Q: What surface does the binder cover on its target, the archaeal transcription elongation factor NusA?

A: A patch of helices, strands and loops near the end of the target's sequence, mixing hydrophobic and charged side chains. The structures and binding effects here may be plausible, but all are computed, not measured.

Q: The target is: MRMVRAPICEVCQRTDYLCTADEEKLKKGEISELDVEISRILYDLDSKYRIGGAVEFVRAYDMGSFILVLVRGEMGRLIGKRGRVLRAFRQAVGKPVRIVEVDVDVKKTVQDLFGNVRVVGVNKLYRQDGMMYRVVVPRKEIRYLSFPYPDVKRALELILDRPCEVAFI

The starting minibinder is: HEEEEEQEEASEIIERIIEILEQAQEYLREEADRAARDGNEEAAKILRQMADIAEYLEYLIIKFMLKNQ

Structure prediction before any mutation:
Amino acid sequence: MRMVRAPICEVCQRTDYLCTADEEKLKKGEISELDVEISRILYDLDSKYRIGGAVEFVRAYDMGSFILVLVRGEMGRLIGKRGRVLRAFRQAVGKPVRIVEVDVDVKKTVQDLFGNVRVVGVNKLYRQDGMMYRVVVPRKEIRYLSFPYPDVKRALELILDRPCEVAFI
Amino acid sequence: HEEEEEQEEASEIIERIIEILEQAQEYLREEADRAARDGNEEAAKILRQMADIAEYLEYLIIKFMLKNQ
Repeated sequence: MRMVRAPICEVCQRTDYLCTADEEKLKKGEISELDVEISRILYDLDSKYRIGGAVEFVRAYDMGSFILVLVRGEMGRLIGKRGRVLRAFRQAVGKPVRIVEVDVDVKKTVQDLFGNVRVVGVNKLYRQDGMMYRVVVPRKEIRYLSFPYPDVKRALELILDRPCEVAFI
Repeated sequence: HEEEEEQEEASEIIERIIEILEQAQEYLREEADRAARDGNEEAAKILRQMADIAEYLEYLIIKFMLKNQ
């Protein structure tokens, strides 16, 4: 069943048509053409793998080397047993995908972005122009970063919506 | 023995470069804070961008070291 929640309505996910409301979201920049594409891919995958409504697709960004996919809820539904859903998702997208859970503890969100790179901690720092985040990564963990650092750094600041620095220890 | 000595010297030089980049990051971020306090937001943004460049260079050097070890 098409239970995966998305930023466009179910009819728009199922068809190649956008209703007036979703078309207005697109015009206003509240969603992107990529968000529409990803929503439709997820609808098709849900039909096959029964992902379900315990996970919500929030927004996607093209980071160059990968597609960043922000979700709420049970992220594991997009992974599937032995990663079979994630592999199908990546294949349908045609580009590497990094799924990141938002609206949770910030360390979890950052860890999702960094993947196999172990994040030691995420600290708040207060500077003259406001709060920022300091992400701490052991130097040896750098070898496990699978995407170009500039793309990951941009994604980090996009997700956290604050300036970030990375300390290598 | 000669190869080991050359590797040790190269490693010491590379570590010194990393230290310089970390010091540059700290300095640039402090100068950005100073510029922001003075109301010069454009200078502050540029200085933070320069700190981010130094951070990226540090990353590249560490990655290179790990690849060759």

How do I tell their residues apart?

A: Every substitution is in the 69-residue binder, and residues numbered above 100 are the target's. Each candidate is built on and compared with the running best, initially the starting design.

Q: Take D33Y, Y56L and E58F. D33 forms a salt bridge with R127 and touches Q128, Y56 rests on Y149 and P150, and E58 on F168. Is the binder predicted to become less sticky?

A: Yes, far less, with no reliable pose. Losing a charge pair and an aromatic contact could both matter, but their effects can't be separated.

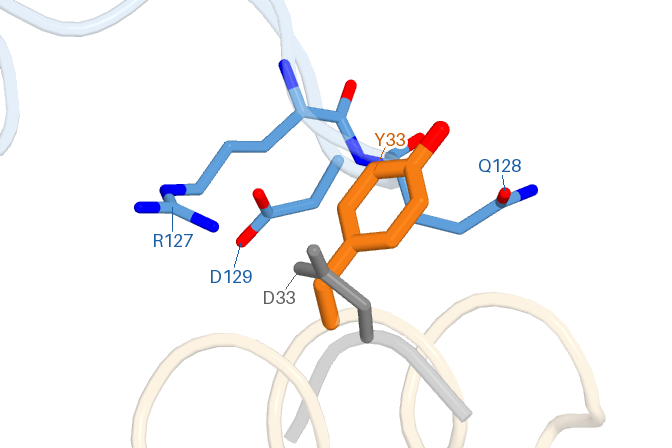
D33Y near R127, Q128 and D129, overlaid on the earlier pose, with the old side chain gray, the new one orange and target residues blue. Here and below, any dashes link polar atoms that lie close in one sampled model; some don't hold up in repeat predictions, and the text doesn't count them.

Q: Does Y56L with L66K hurt predicted binding? L66 lies against K140 and I142.

A: Yes, badly, and the binder's placement is uncertain. Leucine may cover Y149 and P150 poorly, or K140 may repel the new lysine.

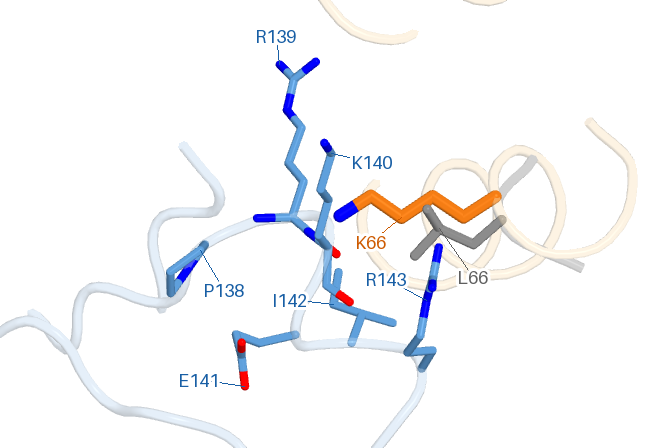
L66K near K140, I142 and R143, overlaid on the earlier pose.

Q: R29 pairs with E165, while E55 pairs with K153 and hydrogen-bonds to Y149 and the V166 backbone. Is modelled binding preserved, improved or reduced following R29I, E55K and Y56W?

A: Greatly reduced, with no dependable pose. Those salt bridges become impossible, and K55 would probably face the like-charged K153.

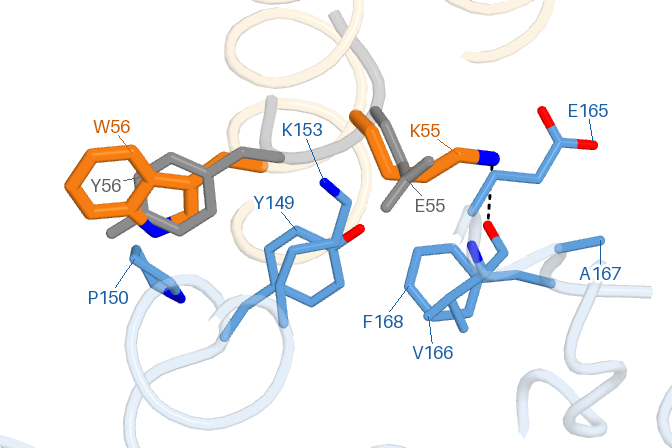
E55K and Y56W with Y149, P150, K153 and V166.

Q: E15 and E22 both pair with R139, and R37 touches Q128. After E15A, E22M and R37Q, should the binder bind more or less avidly?

A: Far less avidly, it seems, and no clear pose emerges. Stripping R139 of its acidic partners is a plausible cause.

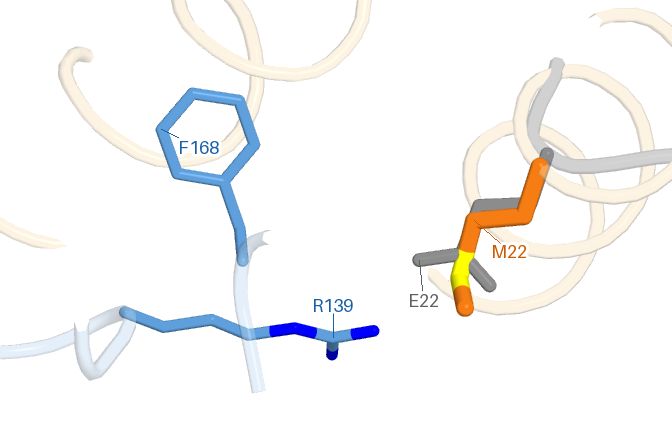
E22M near R139 and F168, overlaid on the earlier pose.

Q: R29H and R37K alter the arginines at E165 and Q128. Is the binder expected to lose stickiness?

A: Yes, a great deal, and its position is unresolved. Histidine, short and mostly neutral, may serve E165 poorly, though R37K could contribute.

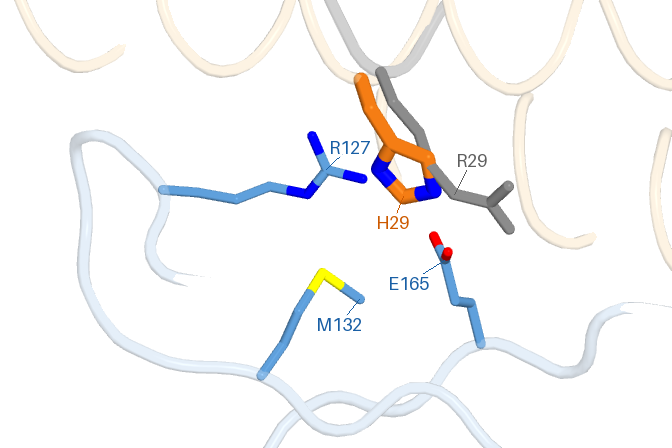
R29H with R127, M132 and E165.

Q: Do E15H, E22S and E55L, replacing the partners of R139 and K153, hurt modelled binding?

A: Yes, severely. The pose shifts: H15 has no lasting contact, S22 touches R139, and L55 meets Y149 and F168. New backbone hydrogen bonds elsewhere apparently can't offset the lost salt bridges and Q128 contacts.

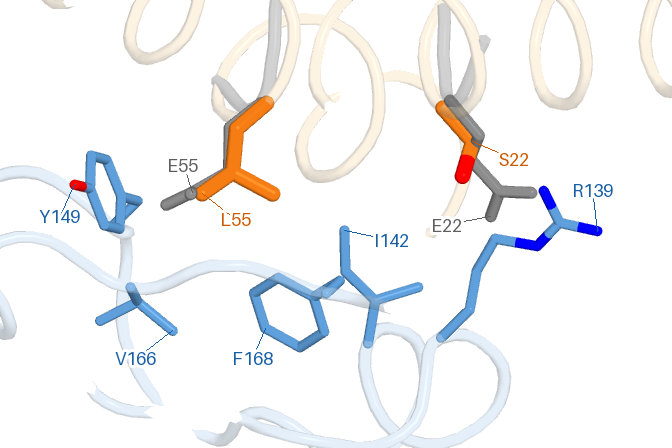
E55L and E22S with R139, Y149 and F168, the old binder overlaid on the new pose.

Q: How does predicted binding fare with D33E and Y56V, at R127 and at Y149 and P150 respectively?

A: It is sharply reduced, without a trustworthy pose. D33E keeps its charge, so suspicion falls on losing Y56, although that position never changes alone.

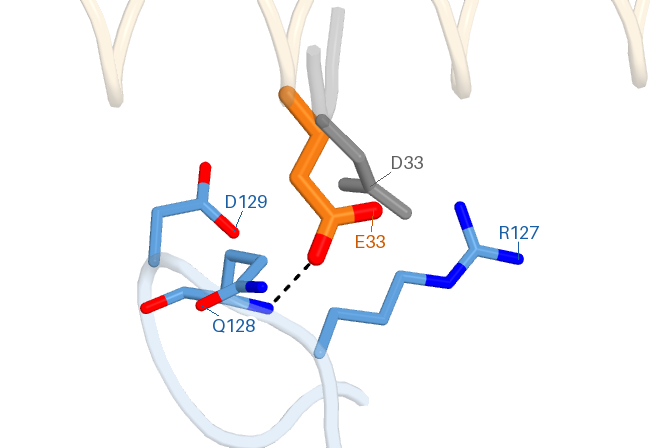
D33E with R127, Q128 and D129.

Q: Y59 nestles among I142, L145, Y149 and F168. After Y59I alone, is computed binding more or less avid?

A: Much less avid, with no settled pose. A short, branched side chain probably can't fill this hydrophobic site as a ring does.

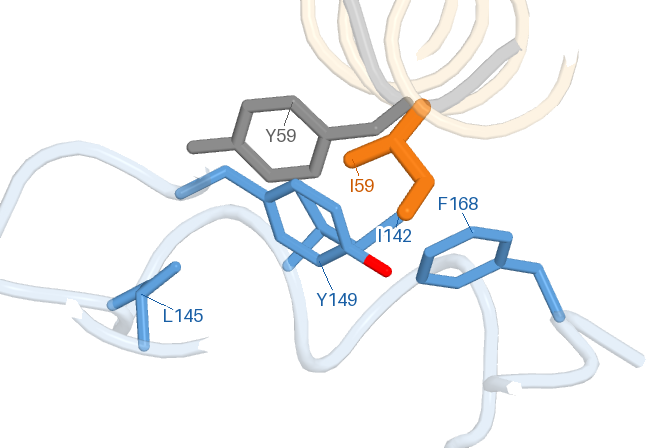
Y59I among I142, L145, Y149 and F168, overlaid on the earlier pose.

Q: R29 touches R127 and pairs with E165, while M65 makes no regular contact. Do R29K and M65Q make the model less sticky?

A: No, stickier, and this becomes the running best. K29 keeps the E165 salt bridge, though near the positive R127, and E26 now pairs with R127. That added pair may explain the gain, but neither substitution is isolated.

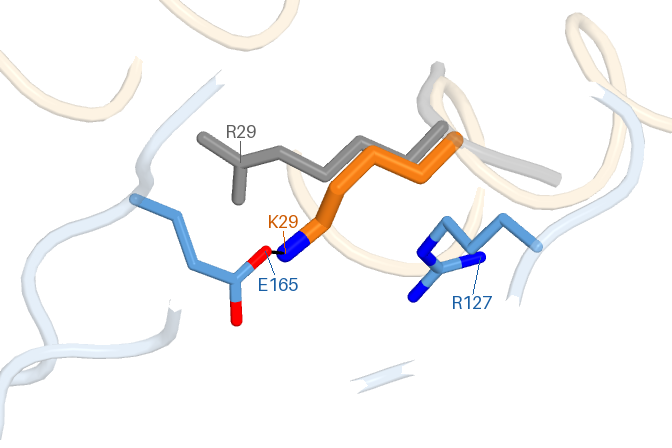
R29K with R127 and E165.

Q: A36 touches Q128. Does A36V hurt predicted binding?

A: No, it helps, and is carried forward. V36 contacts both Q128 and D129, so a little more bulk probably fits this loop more snugly.

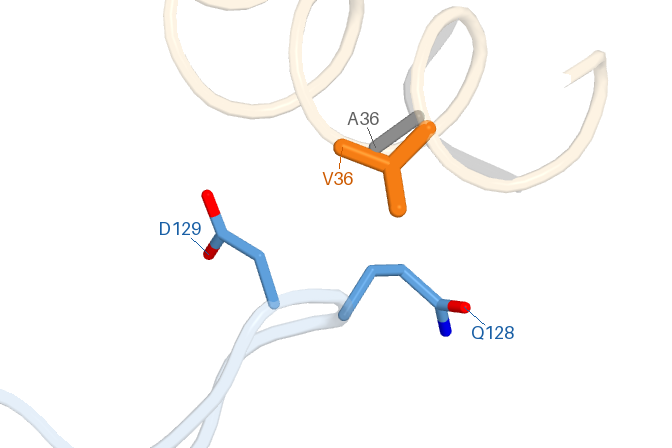
A36V with Q128 and D129.

Q: D33 pairs with R127, R37 touches Q128, and R48 pairs with D129. What is the prediction for D33L, R37E and R48Y?

A: Binding is reduced. L33 touches D129, E37 hydrogen-bonds to Q128, and Y48 to R127 and D129. These seem a poor trade for the salt bridges lost, including that of E26.

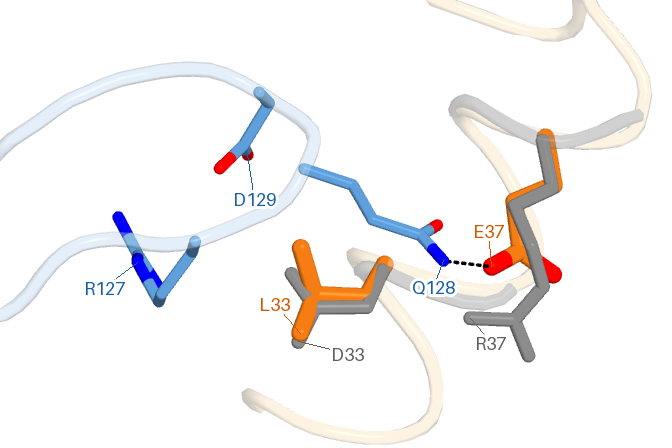
D33L and R37E with R127, Q128 and D129.

Q: E26 pairs with R127, and Y59 fills the hydrophobic site. After E26Y and Y59M, should binding be more or less avid?

A: Far less avid, it appears, with no convincing pose. That fits a need for a ring at 59, though the missing charge pair may also count.

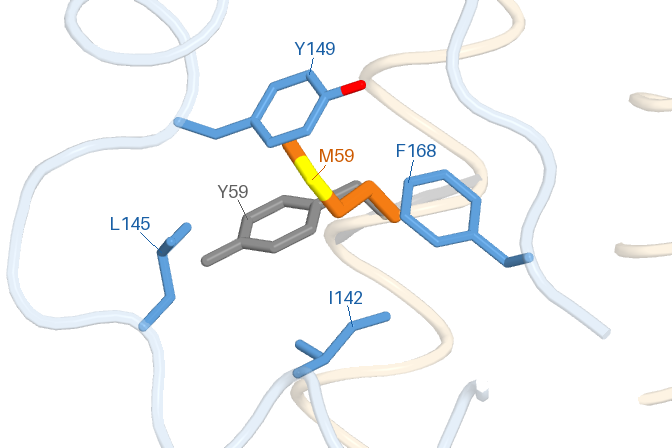
Y59M among I142, L145, Y149 and F168, overlaid on the earlier pose.

Q: E22 pairs with R139, V36 meets the Q128 loop, and E55 pairs with K153. With E22N, V36M and E55I, is the binder predicted to be less sticky?

A: Yes, less sticky. M36 keeps the loop contacts, but N22 disengages and I55 only grazes its neighbours. The lost polar bonds are the likely cost.

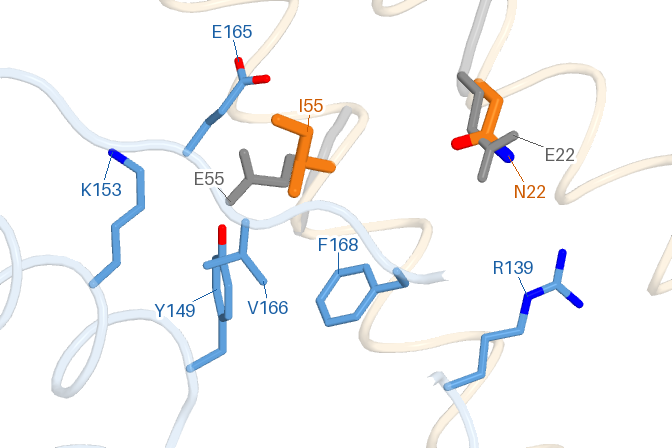
E55I and E22N with R139, Y149, K153 and V166.

Q: Q25 and Q49 have no stable contacts, while Y59 sits in the hydrophobic site. Do Q25R, Q49S and Y59F hurt computed binding?

A: No, they help, and all are carried forward. F59 keeps the same neighbours, S49 stays unengaged, and E55 now also leans on Y149. R25 hydrogen-bonds to the V166 backbone, a possible source of the gain.

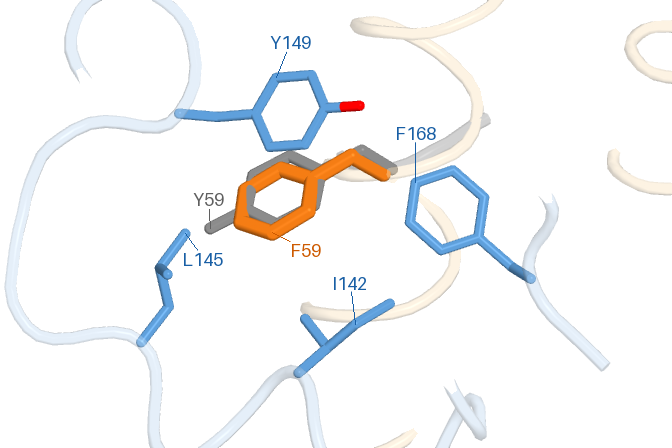
Y59F among I142, L145, Y149 and F168.

Q: Is predicted binding preserved, improved or reduced when F59Y restores the tyrosine in that site?

A: Preserved, with the same contacts, and the running best keeps F59. The ring seems to matter rather than the hydroxyl, so the previous gain probably came from the other substitutions.

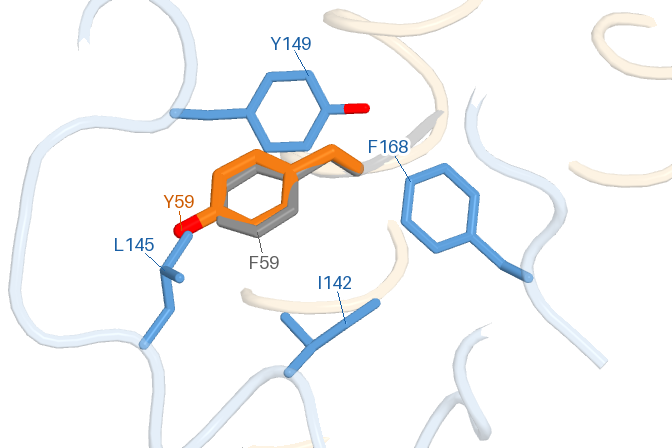
F59Y among I142, L145, Y149 and F168.

Q: K29 pairs with E165, and V36 touches Q128 and D129. After K29N and V36A, is modelled binding more or less avid?

A: Less avid, it seems. N29 touches R127 but has no salt bridge to E165. A36 still reaches both loop residues, so the contacts point to the lost charge, though reduced bulk may contribute.

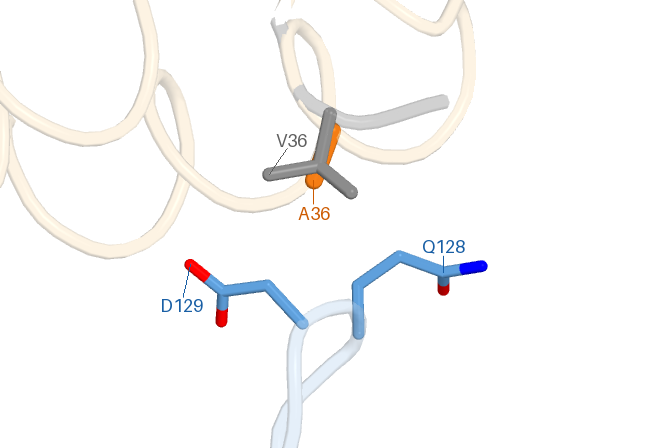
V36A with Q128 and D129.

Q: R25 hydrogen-bonds to the V166 backbone. Is R25H expected to make the binder less sticky?

A: Yes. H25 rests on E165 instead, probably too short to make that bond, which supports a real role for the arginine.

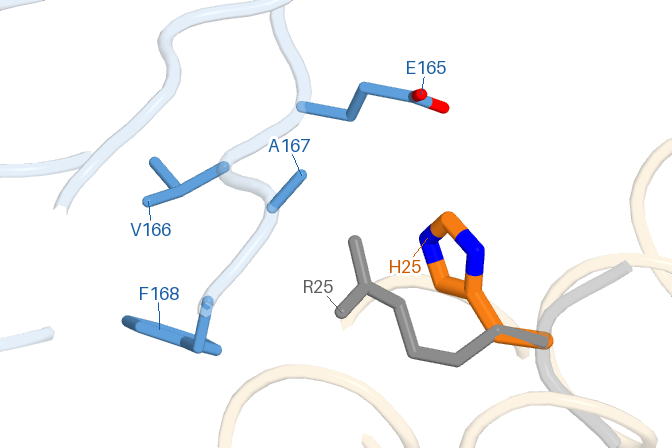
R25H with E165, V166 and F168.

Q: E30 only brushes R127. Does combining E30L with R25H hurt predicted binding?

A: Yes, it hurts. L30 still just brushes R127, H25 again misses the V166 backbone, and D33 loses its hydrogen bond to Q128. R25H may be enough to explain the decline.

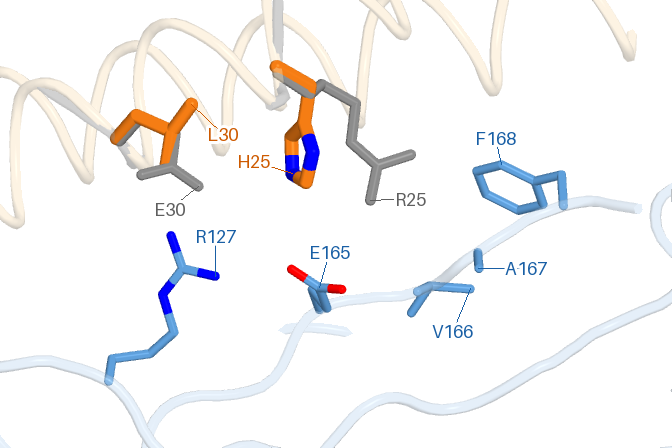
R25H and E30L with R127, E165 and V166.

Q: Which design is best overall?

A: The one carrying Q25R, R29K, A36V, Q49S, Y59F and M65Q, predicted to bind far better than the start, with a confidently modelled interface: HEEEEEQEEASEIIERIIEILEQAREYLKEEADRAVRDGNEEAAKILRSMADIAEYLEFLIIKFQLKNQ

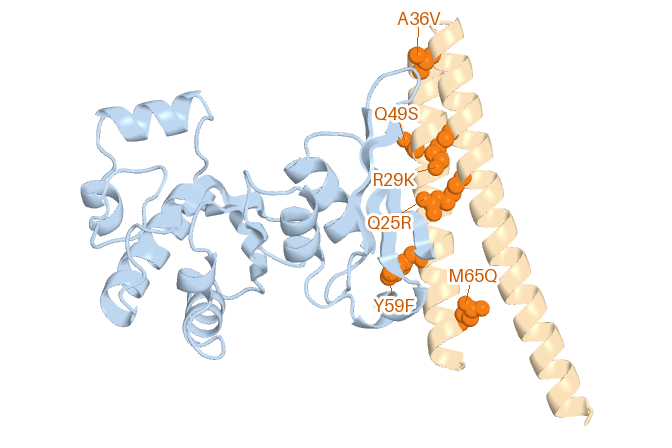
The final complex, with the target pale blue, the binder pale orange and side chains that differ from the start as orange spheres.

Q: What does this target want from a binder?

A: The predictions favor phenylalanine or tyrosine at binder position 59, among I142, L145, Y149 and F168, with Y56, I62 and L66 retained nearby. They also favor arginine at 25 to reach the V166 backbone, and valine over alanine at 36 against the Q128 loop.

The remaining evidence comes from combined substitutions and is less certain. It favors matched charges: acids at 15 and 22 for R139, at 33 for R127 and at 55 for K153, with lysine at 29 for E165 and arginine at 48 for D129. Avoid non-aromatic residues at 59 and histidine at 25, and be wary of replacing Y56 or trading salt bridges for hydrophobic contacts.